# A nanobody against PCu(A)C, round by round

The target was the copper chaperone PCu(A)C from Salmonella enterica.

Target sequence: MKNYEGEELAFLVPLSHVNHSYIPESEFSPNEGGFVFISMGTAYINLKSSKTYYLEYSIFNKSGVDILKQDENSMSGFSNLYSPENDNELPISSLFHMFLKMPDGIYKCTMKLLNKDKTCLDEKSIKFIVTSEQP

Starting nanobody, numbered sequentially rather than by an antibody scheme: EVQLVESGGGLVQPGGSLTLSCAASGFTFSGNFMAWYRQAPGKKRELVAGIYDDPITEYMDSVKGRFTISRDNAKNSVYLQMNSLRAEDTAVYYCARERVWSFDVLVPAHWGQGTLVTVSS

Predicted complex (target, then binder):
């Protein structure tokens, strides 16, 4: 028996910004200072306008360290996605932008959809690679 | 500790201009995304414009062509030039420091105290 009841993340996709468009990519290159511009797109299924939702996100390096926590002044990825008290329309999708110091290697972005009690309703992960250009 | 101090807000007529300034301290300014957010009464705080250290800029759709964000790393400062102001631009404007941002969802950031911009005839 299939279970259709839950709120879900439909997808999680890394994107690059090319010619005024966001294009799905699995490989990114850092700038001269070692920083990467990367975007993450996601979409929502079965959200209810009467309920509050949050998003929690992390980016793990190859060693399993969340790089969003490596800078003492950085903030963890935790956002108020929707609250019926404050918002007029349920979100259909979201686009997150990041400018992060990322040495070459494979990374995993994890995004969790949470209810008002911060209980995880759904989770998606996606890998991408950072590779420097060679001279 | 992170400190962000906004200035330059005020009362202006529709079609007028203002420049907002933000002085930053307590962190290495280069390598951080700096942004301006705004919050009108009864509305959630929204991202207006952001600027990377490698000067890539992003704007919300309604301010493109009217607002310009810039930074001066030597002065640890970020600016928002606001032109062709409209009544709907009335809000408290906040300087923010962050590494993740979204035009769709408010993300955690270090915030300044805000500076009020009122656009009224």
């Amino acid at each position: 028996m299939k279970n259709y009841e839950g709120e879900e993340l439909a997808f999680l996709v890394p994107l690059s910004h090319v010619n005024h468009s966001y294009i799905p990519e699995s490989e990114f290159s850092p700038n001269e200072g070692g920083f990467v511009f990367i975007s993450m797109g996601t979409a929502y299924i079965n959200l209810k306008s009467s309920k509050t939702y949050y998003l929690e996100y992390s980016i793990f390096n190859k060693s399993g360290v969340d790089i969003l926590k490596q800078d003492e002044n950085s903030m963890s990825g935790f956002s108020n996605l929707y609250s019926p008290e404050n918002d007029n329309e349920l979100p259909i999708s979201s686009l997150f932008h990041m400018f992060l110091k990322m040495p070459d290697g494979i990374y995993k972005c994890t995004m969790k959809l949470l209810n008002k009690d911060k209980t995880c309703l759904d989770e998606k992960s996606i890998k991408f690679i950072v590779t420097s250009e060679q001279p | 500790e992170v400190q962000l101090v906004e200035s330059g807000g005020g009362l202006v007529q529709p079609g007028g201009s203002l420049t907002l300034s933000c002085a930053a301290s307590g962190f290495t300014f280069s390598g951080n995304f700096m942004a301006w957010y705004r919050q009108a009464p009864g509305k959630k705080r929204e991202l207006v414009a952001g600027i990377y250290d490698d000067p890539i800029t992003e704007y919300m759709d309604s301010v493109k062509g009217r607002f310009t964000i810039s930074r001066d790393n030597a002065k640890n400062s970020v600016y928002l030039q606001m032109n062709s102001l409209r009544a709907e631009d009335t809000a408290v404007y906040y300087c923010a420091r962050e590494r993740v941002w979204s035009f769709d969802v408010l993300v955690p950031a270090h915030w300044g105290q805000g500076t009020l911009v009122t656009v009224s005839s």

All structures and outcomes here came from comparing computed models, and none was measured.

## CDR3, CDR2 and the target's strands

In round 1, V105→S rendered the binder far less potent in the prediction. In the parent (the best design so far), this CDR3 valine rested against the target's S79, L81 and F96, a largely hydrophobic patch of strand residues. With serine, the binder could not be placed reliably. A small polar side chain probably made a poor substitute for valine's methyl groups beside a leucine and a phenylalanine.

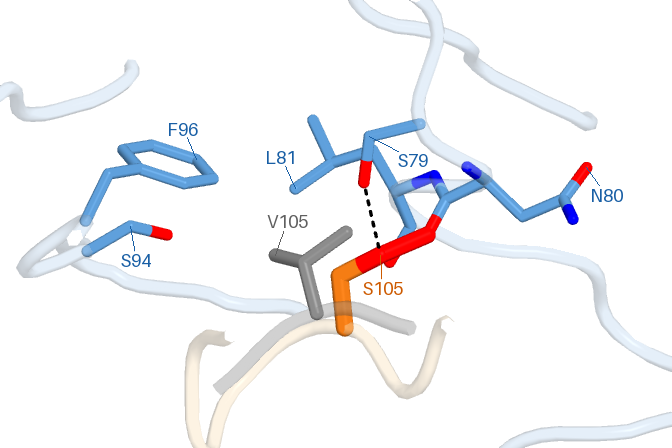
V105→S, with the old side chain in gray, the new one in orange, and target residues including S79, L81 and F96 in blue. The close-ups each come from a single predicted structure, whose polar contacts are dashed; the discussion ignores those that don't recur across predictions.

Round 2 combined Y52→F/V107→T, and in a word, predicted binding was worse. The parent's Y52, in CDR2, lay against target F37 and F99, while its V107, in CDR3, touched target F96. The variant's position on the target was uncertain. One mutation removed a hydroxyl and the other introduced one at a hydrophobic contact, but since they came together, neither could be assigned the loss.

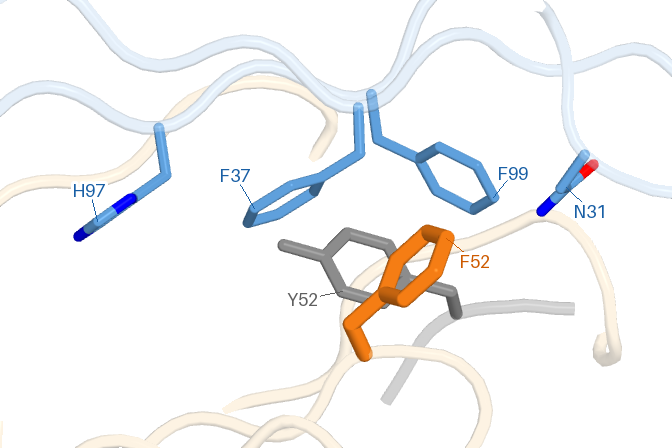
Y52→F, shown with target residues N31, F37, H97 and F99.

The S102→L variant of round 3 was one to drop, with far worse predicted binding. The CDR3 serine had hydrogen-bonded to the backbone of target L95 and nestled against target F96. No dependable complex emerged with leucine. Its side chain cannot form that bond and needs more room, and either could have outweighed any benefit of extra hydrophobic surface.

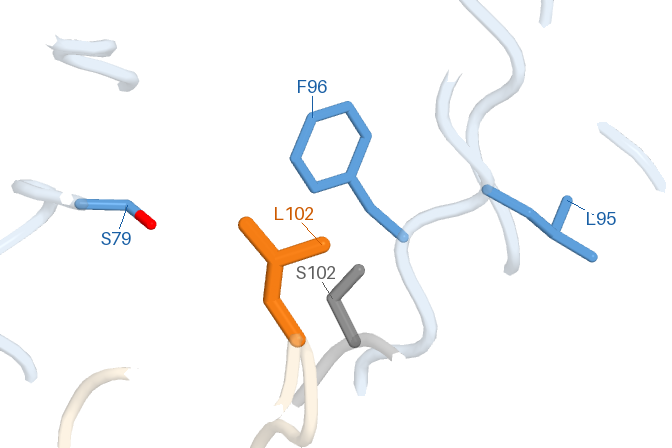
S102→L beside the target's S79, L95 and F96.

After V100→P in round 4, the binder showed a large loss in computed affinity. The parent's V100, also in CDR3, sat against target Y57, L68 and M98, whereas the proline variant had no well-defined binding mode. The flanking binder residues, R99 and W101, had formed backbone-to-backbone hydrogen bonds with target F99 and H97, much as neighboring strands do. Proline restricts the backbone and may have distorted that pairing.

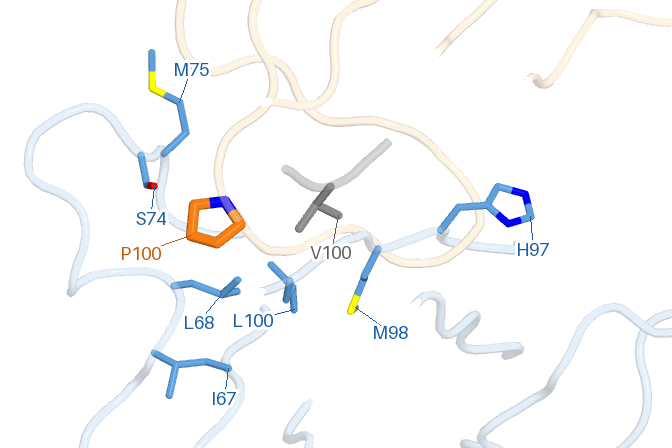
V100→P laid onto the parent's pose, with target residues including L68, H97 and M98.

In round 5, modelled binding under V100→G was severely impaired. Again the prediction gave no trustworthy arrangement. Glycine removes the side chain that had met the target's M98 and its surroundings, and it makes the backbone more flexible. Together with the proline result, this suggested that valine supplied both hydrophobic contact and a preference for an extended backbone.

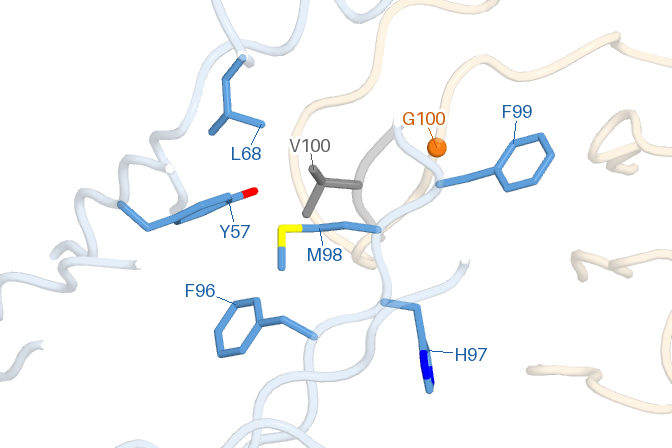
V100→G among target residues including Y57, L68 and M98.

In round 6, V107→P/P108→G left the binder far less potent by prediction. In the parent's CDR3, V107 covered target F96 and P108 leaned on target M75 and F78. The variant's contacts were too uncertain to read. Shifting the rigid proline back one position and leaving a glycine behind plausibly reshaped the loop, though the two effects could not be separated. The starting design remained the parent.

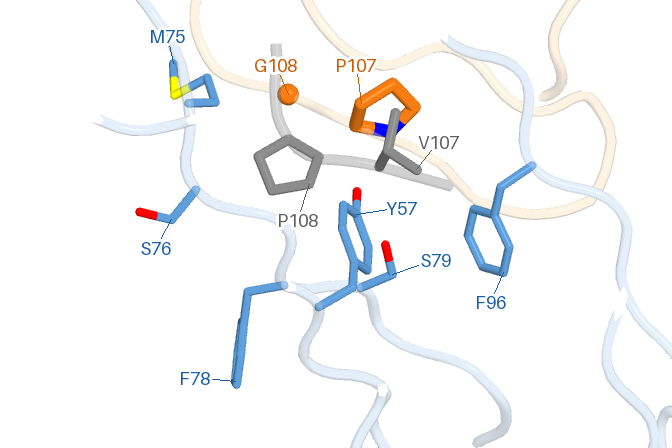
V107→P/P108→G laid onto the parent's pose, with target residues including M75, F78 and F96.

Round 7 tried Y52→V, and my one-word summary of the prediction would be "better". The tyrosine had touched both F37 and F99 on the target, while valine kept only F99. Elsewhere, binder E58 gained a hydrogen bond to target Y22. An aromatic ring was apparently unnecessary here, and the smaller hydrophobic side chain may have let the CDR2 region settle differently. This variant became the parent.

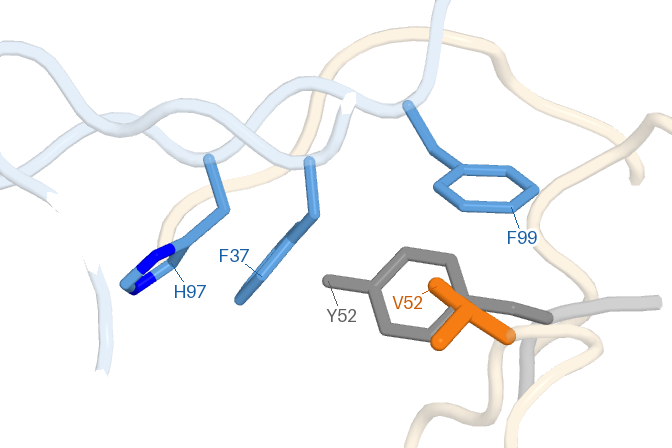
Y52→V next to target F37, H97 and F99.

The L106→I variant in round 8 was dropped, as it was predicted to bind far worse. In the parent, this CDR3 leucine only grazed target S79 and N80, yet the isoleucine variant could not be positioned with any certainty. Such light contacts did not explain the loss. Isoleucine branches closer to the backbone, so an effect on loop shape was one possibility.

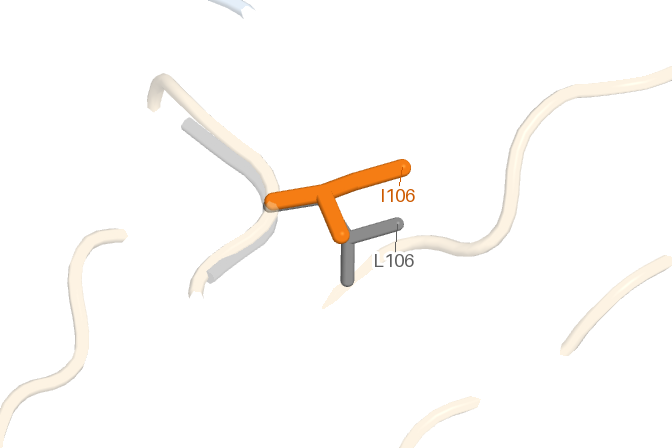
L106→I on the binder, with no target residue close enough to be drawn.

After D104→L in round 9, expected affinity fell far below the parent's. The CDR3 aspartate had rested on target S94 and hydrogen-bonded to the backbone of target L95. The leucine variant yielded no convincing complex. Leucine has a similar branching pattern but no side-chain oxygen to accept a hydrogen bond, which pointed to the polar link as the likely missing piece.

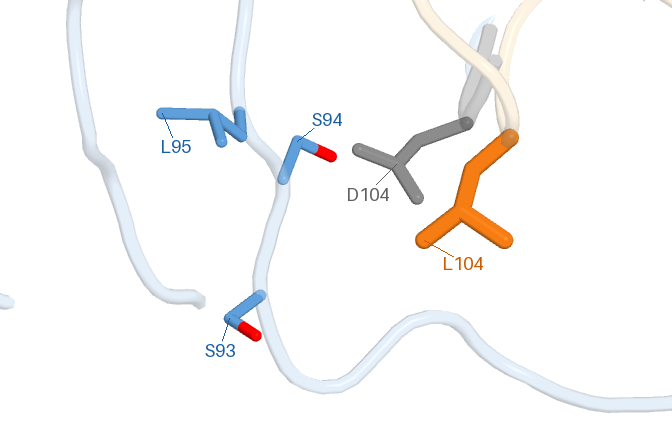
D104→L alongside target S93, S94 and L95.

## The loops around target F35, F99 and N31

In round 10, predicted binding under G31→E/R99→K was greatly improved. In CDR1, glycine had only brushed target F35 and F99, whereas glutamate packed against F35, perhaps using the nonpolar part of its side chain. In CDR3, lysine kept arginine's backbone pairing with target F99 and its contact with target L100. It still touched target D71, although the salt bridge was gone.

Binder R97 also came to rest on target N73 and regained the hydrogen bond to that residue's backbone seen in the starting design. The benefit could have come from the added CDR1 contact, a better-seated CDR3, or both. The two mutations were carried forward together.

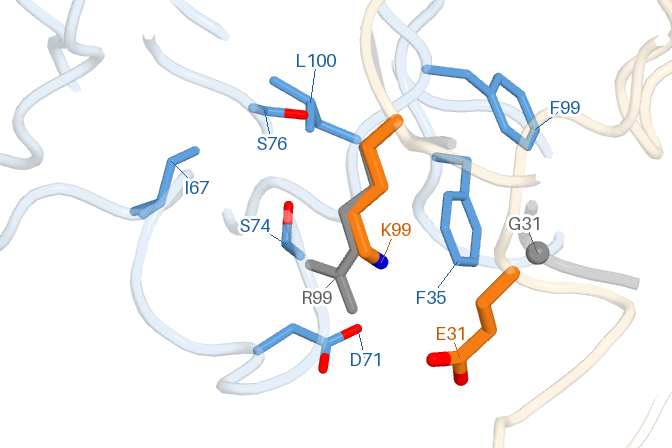
G31→E/R99→K with target residues including F35, D71, F99 and L100.

Round 11's F33→P rendered the binder neither clearly more nor less potent in the model. The CDR1 phenylalanine had made no consistent contact, while proline touched target F99, and binder E58 gained a hydrogen bond to target H97. In exchange, packing was lost between binder R97 and target N73, and between binder V100 and target Y57. The gains and losses seemed to cancel, and the parent was retained.

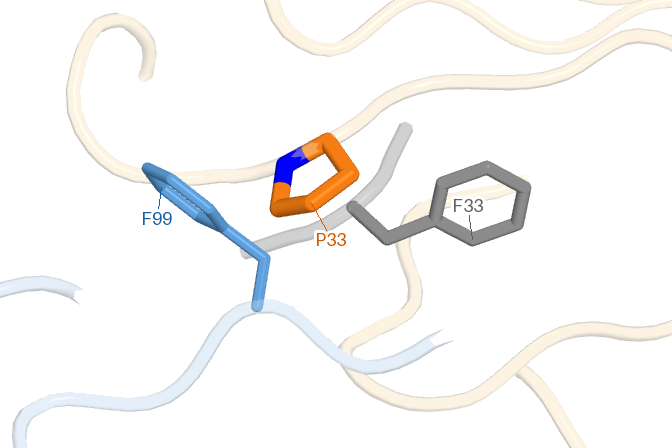
F33→P near the target's F99.

For D54→E in round 12, the word for computed binding was "worse". The CDR2 aspartate had hydrogen-bonded to N31 in a target loop, but glutamate found no lasting partner. Binder V52, E58 and V100 picked up contacts with target F37, Y22 and M75, respectively. However, binder V2 lost touch with target N73, and binder R97 lost both its salt bridge to target D71 and its bond to the N73 backbone. Since the charge was unchanged, the extra side-chain length was the likely problem.

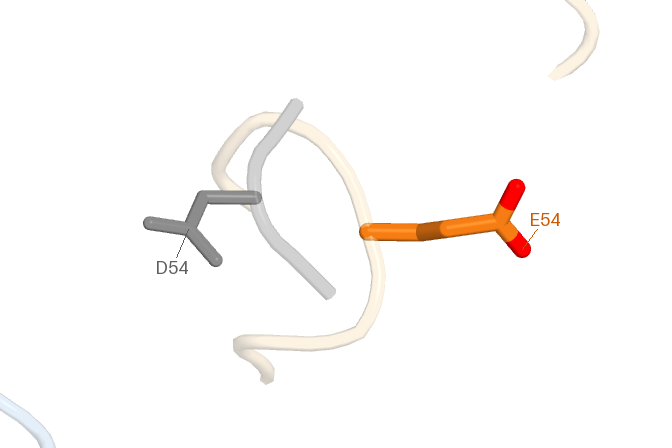
D54→E, with the old binder laid onto the new pose and no target residue near enough to be drawn.

Round 13's D54→E/K99→R variant was set aside, with worse predicted binding than the parent. Glutamate again gave up the bond to target N31, and binder V52 again reached target F37. Arginine kept the backbone pairing with target F99 but lay against target F35, N73 and M75, where lysine had met D71 and L100. Restoring arginine thus did not rescue D54→E, nor did it bring back that arginine's earlier salt bridge.

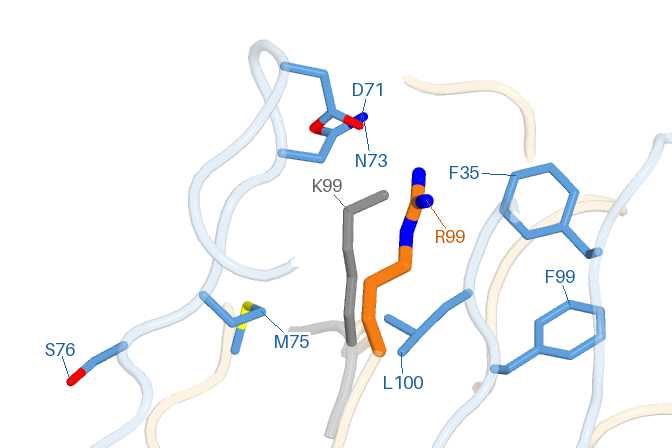
K99→R amid target residues including F35, D71, N73, M75 and F99.

## CDR3 along the target's strand and S74 loop

After D104→G in round 14, the binder showed a steep loss in predicted affinity. Glycine had no side chain to replace aspartate's contact with target S94 or its bond to the target L95 backbone, and the model could not settle on a placement. Losing that attachment probably mattered, and added loop flexibility may have compounded it.

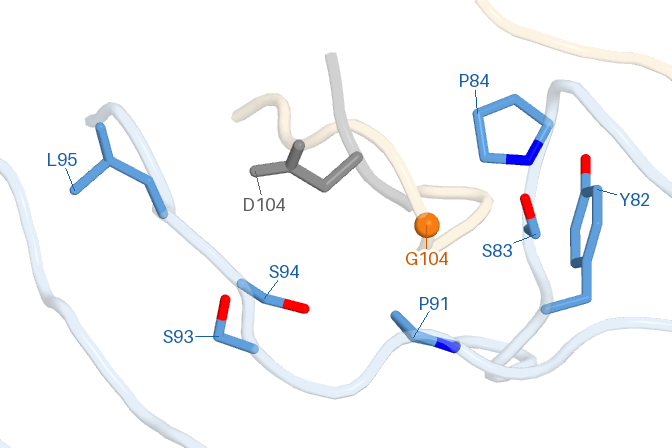
D104→G with target residues including S93, S94 and L95.

Round 15 applied D104→L to the current parent, and computed binding was again badly impaired. This time the contacts could be read: leucine still lay on target S94, but the bond to the target L95 backbone had disappeared. Binder F33 now met target F37, H97 and M98, while binder V2 lost target N73 and binder R97 lost its polar links to target D71 and N73. The pattern suggested a shifted binder, with aspartate's hydrogen bond having helped to hold the original alignment.

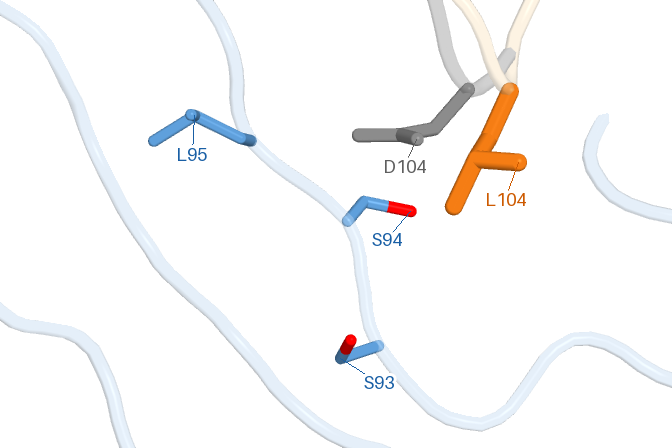
D104→L and the target's S93, S94 and L95.

In round 16, E98→S made the binder more potent in the prediction. The CDR3 glutamate had pressed against the target loop at S74, M75 and S76, hydrogen-bonding to both serines and to the backbone of M75 and S76. The new serine made no persistent contact. Binder K99 also lost its contact with target D71, and binder V100 lost those with target Y57 and S76.

The contacts therefore did not account for the improvement. One possibility was that fitting a charged glutamate against this loop cost more, in strain or lost hydration, than its bonds repaid. The variant became the parent.

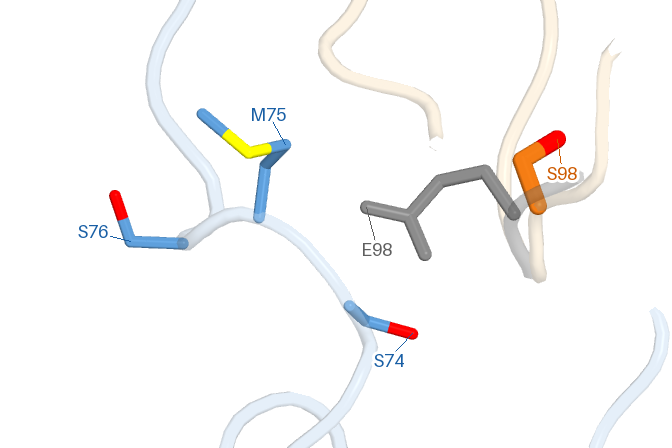
E98→S beside target S74, M75 and S76.

Round 17 tested V100→G on that parent, and I would sum up the prediction as much worse. By then valine packed only against target M98. Glycine merely skimmed target M75, H97 and M98, and the neighboring binder W101 lost its packing on target M98 and F99. This supported the idea that valine helped to position the tryptophan as well as making its own contact.

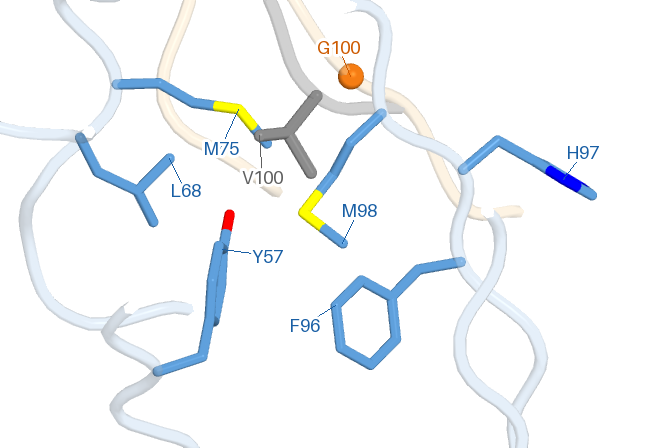
V100→G with target residues including M75, H97 and M98.

## The whole interface

The best design overall was the round 16 variant, which carried G31→E/Y52→V/E98→S/R99→K. It was predicted to bind far better than the starting nanobody, and its interface was modelled with confidence.

Final sequence: EVQLVESGGGLVQPGGSLTLSCAASGFTFSENFMAWYRQAPGKKRELVAGIVDDPITEYMDSVKGRFTISRDNAKNSVYLQMNSLRAEDTAVYYCARSKVWSFDVLVPAHWGQGTLVTVSS

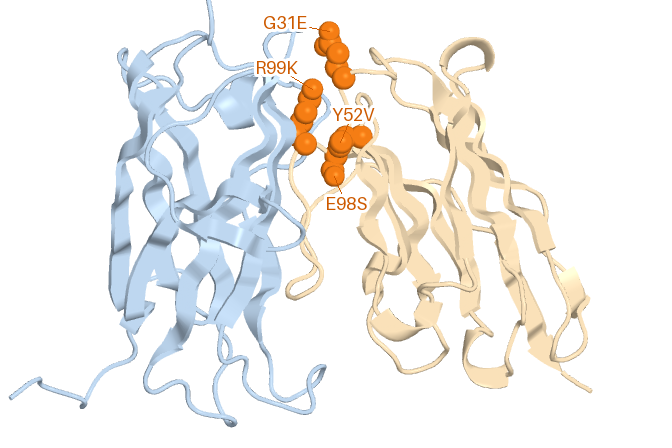
The final complex, with the target in pale blue, the binder in pale orange, and side chains that differ from the start as orange spheres.

The predictions favored a CDR3 running along the target's strand from S94 to L100, held by both hydrogen bonds and hydrophobic packing. On the binder, that meant a small hydrogen-bonding serine at 102 and an aspartate at 104, both reaching the target L95 backbone. It also meant valine at 100 against target M98 and valine at 105 against target L81 and F96. Leucine was preferred to isoleucine at binder position 106, despite its light contact.

Binder V107 and P108 extended the hydrophobic surface, though they were changed only in paired mutations. Binder W101 lay across target F37, H97, M98 and F99, while binder R97 and K44 formed salt bridges with target D71 and D87. These three were never mutated, so the case for them rested on the modelled structure alone.

Around that core, the predictions favored a binder with a compact valine at 52, aspartate over glutamate at 54, serine over glutamate at 98, and E31 together with K99. They argued against glycine or proline at 100, serine at the hydrophobic position 105, and any trade of the polar side chains at 102 and 104 for leucine, or of the latter for glycine.